The starting design was a 118-residue nanobody against a DUF7662 domain-containing protein from Phenylobacterium sp. All structures and binding outcomes here were predicted, and none was checked by experiment.

Target: MGKYDPLRAYLRRKRGEPVELSFDDLERILHALLPKGAQHHDWWSNDVADDAKTVQHHAWLDAGYEATLLPGERVSFRRRSPPA

Starting nanobody: EVQLVESGGGLVQPGGSLRLSCAASDYGAIFHSRGWYRQAPGKGREFVAAIFPSGSIYYADSVKGRFTISRDNSKNTVYLQMNSLRAEDTAVYYCAADLLSDLFKDYWGQGTQVTVSS

Computed backbone of the complex, before any changes:
């Protein structure tokens, strides 16, 4: 069971609908603290090469979402658009 | 236990307006999200609009510019103002919410019928 698997499960339940979660909400879903790196936009990057994906990227990318870090320790999750 | 009760549905002509309300029965509940969904005959349930604790609002593309979600926390109620209604807006409209304390538990209303017909 990966640390971020509960987030992937939560987002799969949402089925591409818009979702916004605070860091507190995320930590509640994970039953764990977010690392300090989560304060930086790069931690939430969506344009990672498949062979370079880290554990957290799998949580939202595999659920069909893209993540955007917002001011005030919040994250917006939106349906991943296919390339134009 | 949280109960959500929708009201305001009905029959309306194309181009008309309706305002849906969704009252929550438990004033002690703290919600994470409040939203509206709809289901037309023979189709799956689709997202319409949601409002989050930050005040951020999201709409389905098909309703942007015509529908407005709002909330009145003093009445524990969310609203959906539907303007410029079209036949394709005909559906049962459901309100939905999740609790801040348990984001995996969703609550749904019984639904209210909206019919747009000449």
């Amino acid at each position: 069971m990966g640390k971020y698997d509960p987030l992937r499960a939560y987002l799969r339940r949402k089925r591409g609908e818009p979702v916004e979660l605070s860091f507190d909400d995320l930590e509640r879903i994970l039953h764990a603290l977010l690392p300090k790196g989560a304060q930086h936009h790069d931690w939430w990057s969506n344009d990672v090469a498949d062979d370079a994906k880290t554990v957290q990227h799998h949580a939202w990318l595999d659920a069909g979402y893209e993540a955007t870090l917002l001011p005030g320790e919040r994250v917006s999750f939106r349906r991943r658009s296919p390339p134009a | 236990e949280v109960q959500l009760v929708e009201s305001g549905g009905g029959l309306v002509q194309p181009g008309g307006s309706l305002r849906l309300s969704c009252a929550a029965s438990d004033y002690g509940a703290i919600f994470h999200s409040r939203g509206w969904y709809r289901q037309a005959p023979g189709k799956g349930r689709e997202f319409v609009a949601a409002i989050f604790p930050s005040g951020s609002i999201y709409y389905a593309d098909s309703v942007k510019g015509r529908f407005t979600i709002s909330r009145d926390n003093s009445k524990n109620t969310v609203y959906l103002q539907m303007n410029s209604l079209r036949a394709e807006d005909t559906a049962v409209y459901y309100c939905a919410a999740d609790l801040l304390s348990d984001l995996f538990k969703d609550y749904w209303g019984q639904g209210t019928q909206v019919t747009v017909s000449s």

Residues are numbered sequentially along each chain, not by an antibody scheme. The nanobody's CDR2 sat against the target's strands, with Phe52 on Val19 and Glu20, and Ser54, Ser56 and Tyr58 hydrogen-bonded to Glu20. Framework residues Tyr37 and Phe47 met the target loop at Glu17 and Pro18, while His32 of CDR1 bonded to target Asp25 and the Glu20 backbone. In CDR3, Leu103 and Phe104 rested on the target's helices around Tyr10 and Ile29, and Asp98 and Asp106 formed salt bridges nearby. Each step mutated the template, meaning the best design so far.

The first step paired F52D with L100I, and predicted binding went sharply downward. No reliable complex was obtained. Phe52 had covered target Val19 and Glu20, where an aspartate would remove nonpolar surface and bring like charges together. Leu100 in CDR3 had only grazed target Asp25 and Arg28. The two effects could not be separated.

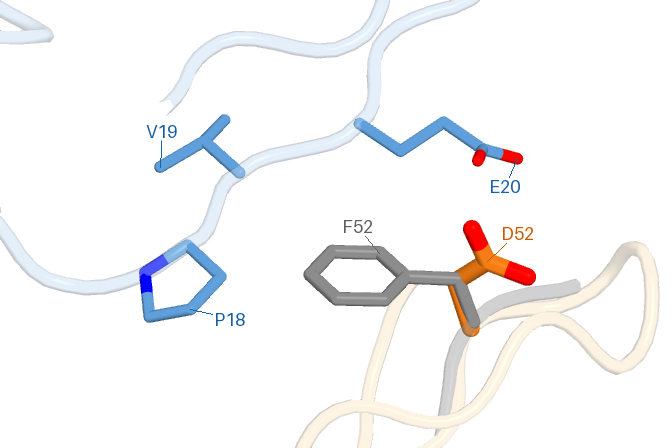
F52D laid onto the earlier pose, with the old side chain gray, the new one orange, and target Pro18, Val19 and Glu20 blue. Throughout, dashed lines are the polar contacts of just the one model drawn; the text follows the consensus of the predictions, so the two can differ.

Under P53N, predicted affinity moved upward, and this variant became the template. Neither proline nor asparagine at this CDR2 position made steady contact with the target, so the contacts did not explain the gain. Removing proline may have let the loop settle differently.

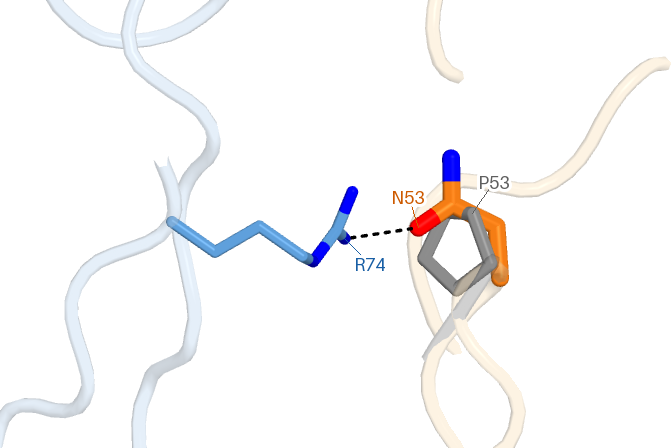
P53N with target Arg74.

With S56R, the binder's hold was expected to loosen. Serine had hydrogen-bonded to target Glu20. Arginine made a salt bridge there and lay against Glu20 and Leu70, but also came close to target Arg74, whose like charge may have offset the new pairing.

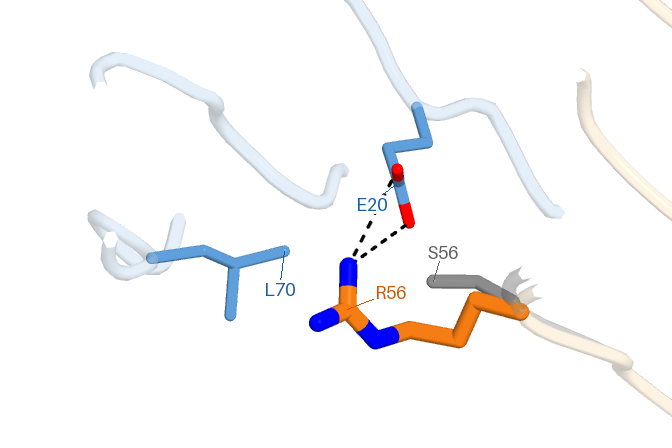
S56R with target Glu20 and Leu70.

In the Y58E variant, modelled binding was far weaker than in the template. Tyr58 had rested against target Pro18 and Arg78 and hydrogen-bonded to Glu20 and Ser76. Glutamate, which gave no dependable pose, lacks the ring and would place another acid near Glu20.

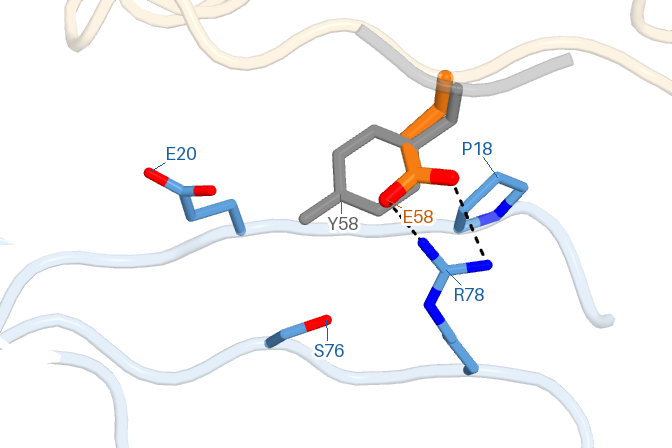
Y58E with target Pro18, Glu20, Ser76 and Arg78.

The predicted affinity of F104G came out far behind the template's. Phe104 had nestled against target Tyr10, Arg13 and Ile29, with its backbone bonded to Arg13. Glycine could not be placed convincingly, probably because it left that patch uncovered and CDR3 more flexible.

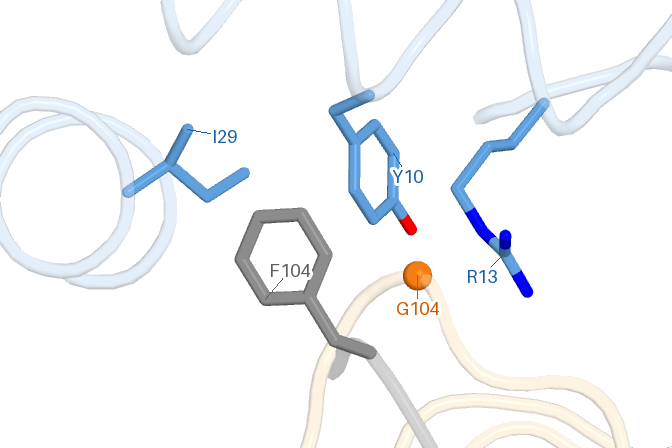
F104G with target Tyr10, Arg13 and Ile29.

For L103G, computed binding pointed downward. Leucine had touched target Tyr10, Asp25 and Ile29, whereas glycine kept no steady contact, and the neighbouring Phe104 lost its packing against Arg13. Binder His32 gained contacts with target Leu21 and Asp25, and Asp98 bonded to Tyr10, but these apparently did not compensate.

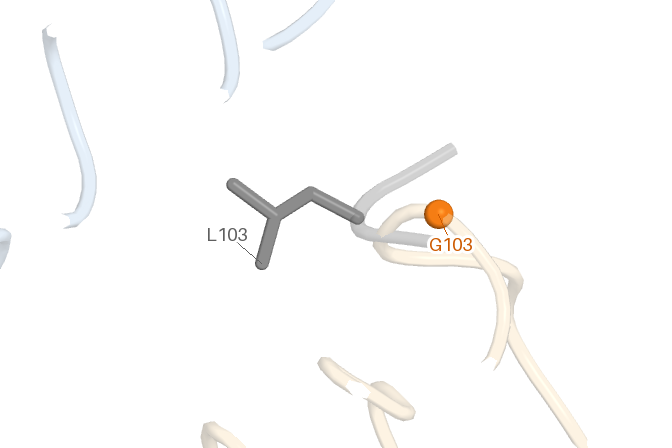
L103G, with the old binder laid onto the new pose and no target residue near enough to draw.

Under Y58N, predicted affinity fell steeply. The complex could not be modelled with confidence. Asparagine can form hydrogen bonds, but is probably too short to reach target Glu20 and Ser76, and offers no ring to Pro18 and Arg78. Since it is neutral, charge alone was unlikely to explain the losses at this position.

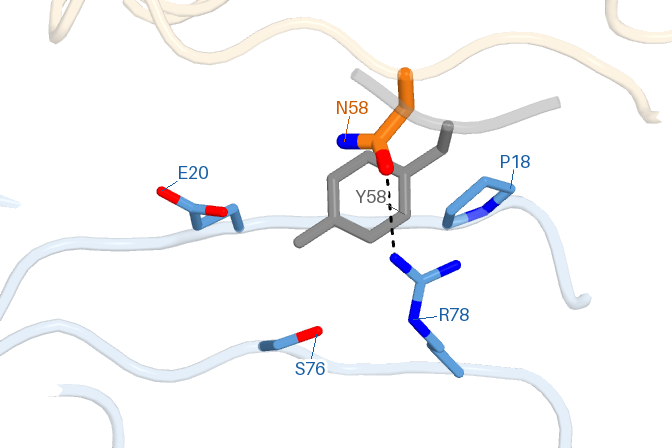
Y58N with target Pro18, Glu20, Ser76 and Arg78.

With S56D and F104S together, the modelled hold loosened greatly. Asp56 traded serine's hydrogen bond for a salt bridge with target Arg74, but sat against the like-charged Glu20. Ser104 kept the backbone bond to target Arg13 and lost all the ring's packing. Binder Tyr58 gained contact with Glu20, while Leu100 lost a backbone bond to target Arg28. Either mutation could have contributed.

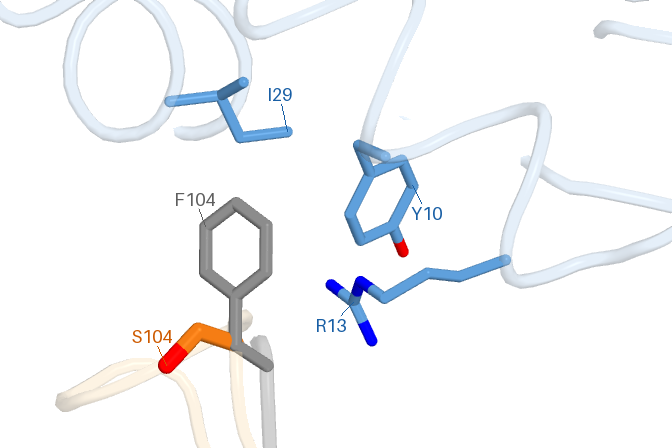
F104S with target Tyr10, Arg13 and Ile29.

In the variant combining S56R and I57T, predicted binding was stronger, and both mutations entered the template. Arg56 again paired with target Glu20, touched Leu70 and lay near Arg74, while binder Asp106 lost its salt bridge to target Arg13. Position 57 made no steady contact before or after. As S56R alone had scored worse, I57T made the difference in this background, although the contacts did not show how.

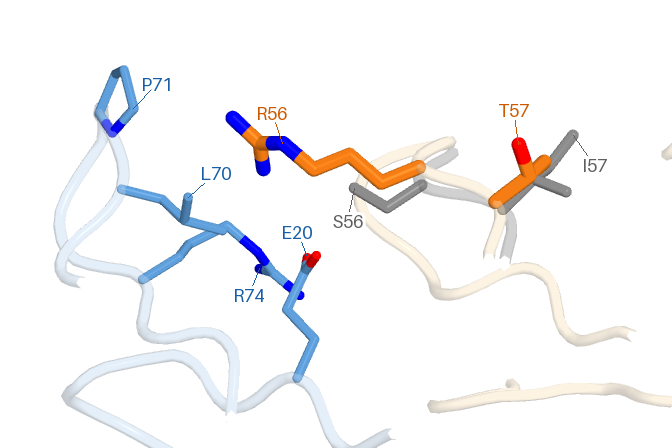
S56R and I57T with target Glu20, Leu70, Pro71 and Arg74.

The computed affinity of F104L came out far behind. Leucine retained target Tyr10 and the backbone bond to Arg13, but no longer lay against Arg13 or Ile29. Binder Leu103 also lost Tyr10, and Leu100 its bond to target Arg28. A smaller hydrophobic side chain seemed unable to keep CDR3 fully seated.

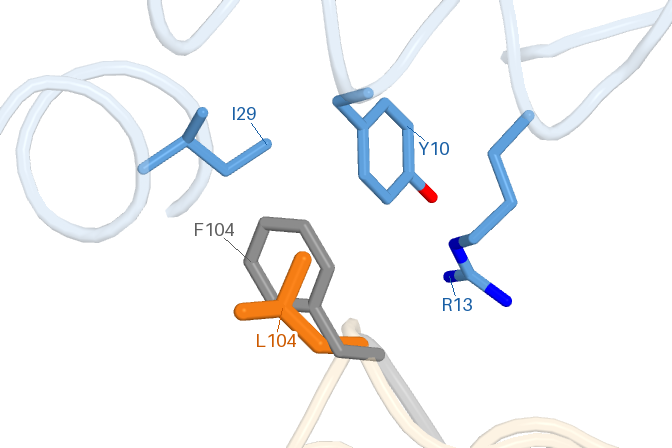
F104L with target Tyr10, Arg13 and Ile29.

For R56S with F104G, predicted binding dropped sharply. No trustworthy pose remained. The pair removed the arginine that bridged to target Glu20 and the ring that covered Tyr10, Arg13 and Ile29. F104G had caused a large loss by itself, so it probably sufficed here.

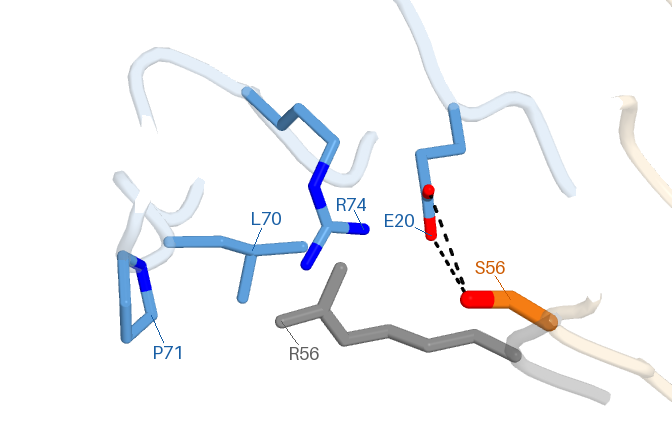
R56S with target Glu20, Leu70, Pro71 and Arg74.

Under S54D and F104W, modelled affinity moved far downward. The binder's placement became uncertain. Ser54 had hydrogen-bonded to target Glu20 and touched Arg74, and aspartate might be repelled by that glutamate. Tryptophan might be too bulky for the site Phe104 filled, but neither mutation was tried alone.

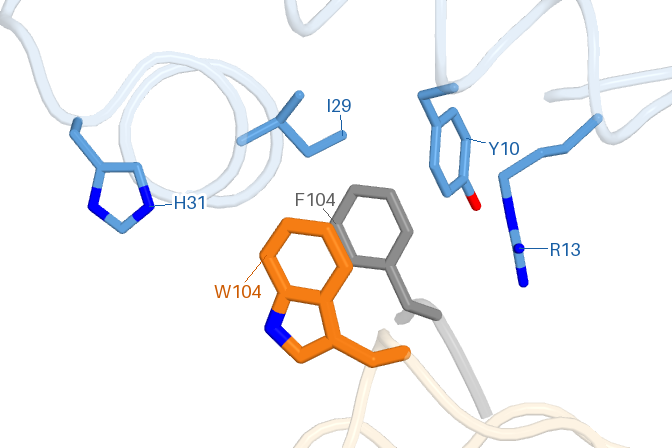
F104W laid onto the earlier pose, with target Tyr10, Arg13, Ile29 and His31.

With S33A and F104D, the hold was expected to be much looser. No credible complex emerged. Ser33 in CDR1 had made no steady target contact, whereas Asp104 would put a charge where the ring had met target Tyr10 and Ile29. That made F104D the likelier cause, though it was not isolated.

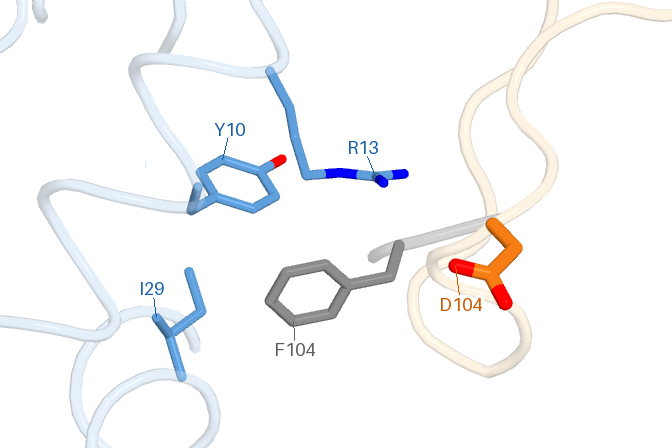
F104D laid onto the earlier pose, with target Tyr10, Arg13 and Ile29.

In the S54T variant, predicted binding was far weaker. Threonine keeps the hydroxyl that serine offered to target Glu20, yet it gave no reliable pose. Its extra methyl group may have crowded the space by Glu20 and Arg74, or disturbed the CDR2 turn.

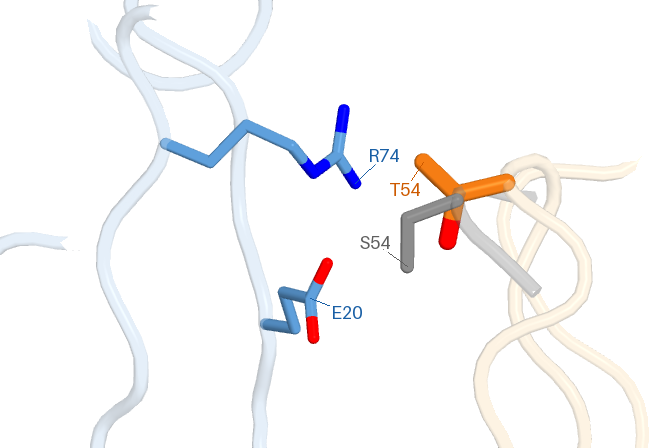
S54T with target Glu20 and Arg74.

The modelled affinity of F52L with L103F came out far behind. The binder found no convincing placement. Leu52 would offer less flat surface to target Val19 and Glu20, while Phe103 would add bulk where leucine had fitted among Tyr10, Asp25 and Ile29. Shape may have mattered at either site.

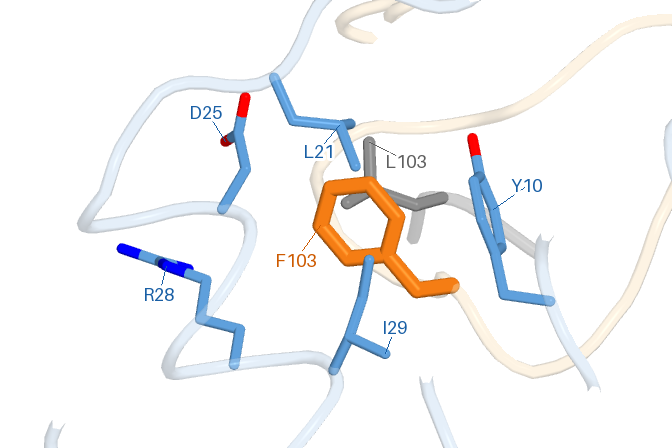
L103F with target Tyr10, Leu21, Asp25, Arg28 and Ile29.

For L100Y, computed binding went steeply downward. Tyrosine kept leucine's backbone bond to target Arg28 and added packing against that residue. The contacts did not account for the loss, a reminder that extra contact need not improve a design.

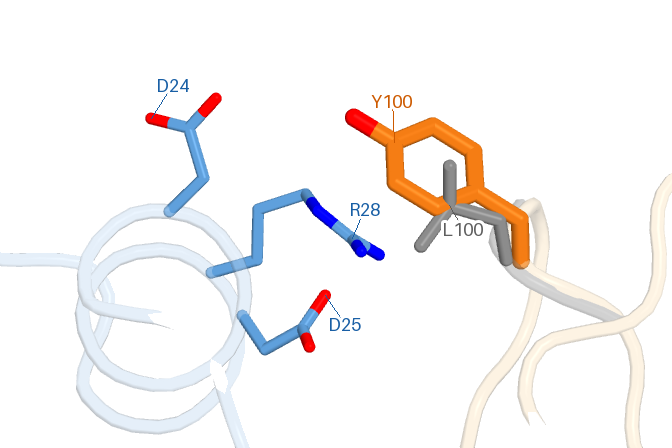
L100Y with target Asp24, Asp25 and Arg28.

Under D98T, predicted affinity moved upward, and the mutation joined the template. Aspartate had formed a salt bridge with target Lys14, which threonine only brushed. However, binder His32 gained a hydrogen bond to target Asp25, and Leu103 a backbone bond to Tyr10. Giving up the salt bridge may have let the loops seat better against the helices.

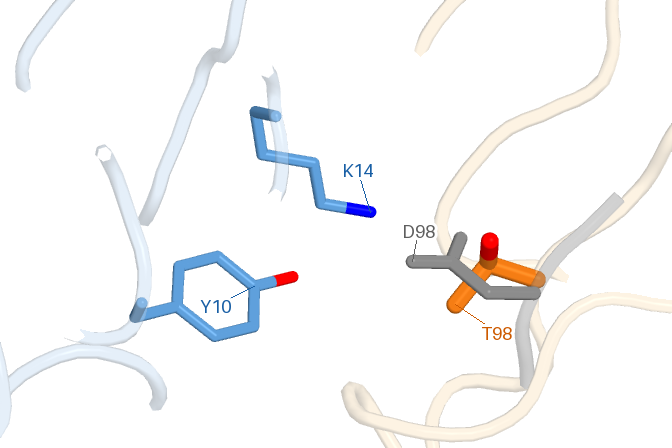
D98T with target Tyr10 and Lys14.

With F52K, the expected hold loosened greatly. No dependable pose was found. Lysine might have paired with target Glu20, but it lacks the ring that had covered Val19 and Glu20, and that surface probably mattered more than a complementary charge.

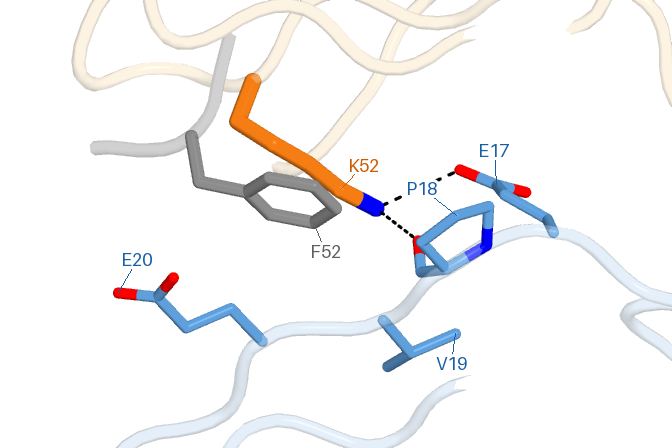
F52K with target Glu17, Pro18, Val19 and Glu20.

The best design carried P53N, S56R, I57T and D98T, and was predicted to bind far better than the start. In its confidently modelled interface, Asn53 hydrogen-bonded to target Arg74, and Asp106 kept a salt bridge with target Lys14.

Final nanobody: EVQLVESGGGLVQPGGSLRLSCAASDYGAIFHSRGWYRQAPGKGREFVAAIFNSGRTYYADSVKGRFTISRDNSKNTVYLQMNSLRAEDTAVYYCAATLLSDLFKDYWGQGTQVTVSS

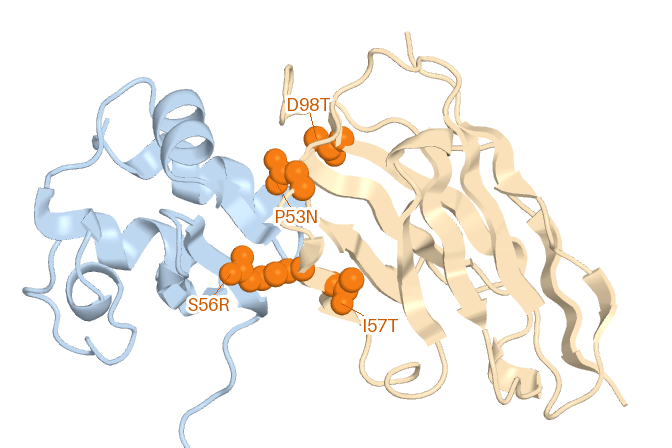
The final complex, with the target pale blue, the binder pale orange, and side chains that differ from the start as orange spheres.

Overall, the predictions favored a binder that covered two patches. On the target's strands, they favored Phe52 over Val19, Tyr58 spanning Pro18, Glu20, Ser76 and Arg78, and a small Ser54 bonded to Glu20. Asparagine was preferred to proline at binder position 53, and Arg56 was favored only together with Thr57. On the target's helices, they favored Phe104 and Leu103 against Tyr10 and Ile29, leucine over tyrosine at binder position 100, and neutral threonine over aspartate at 98. The changes to avoid were replacing the aromatic rings at 52, 58 or 104, stripping the side chain from 103, and enlarging Ser54. Every variant that put an acid near target Glu20 also fared poorly, although each had another possible cause.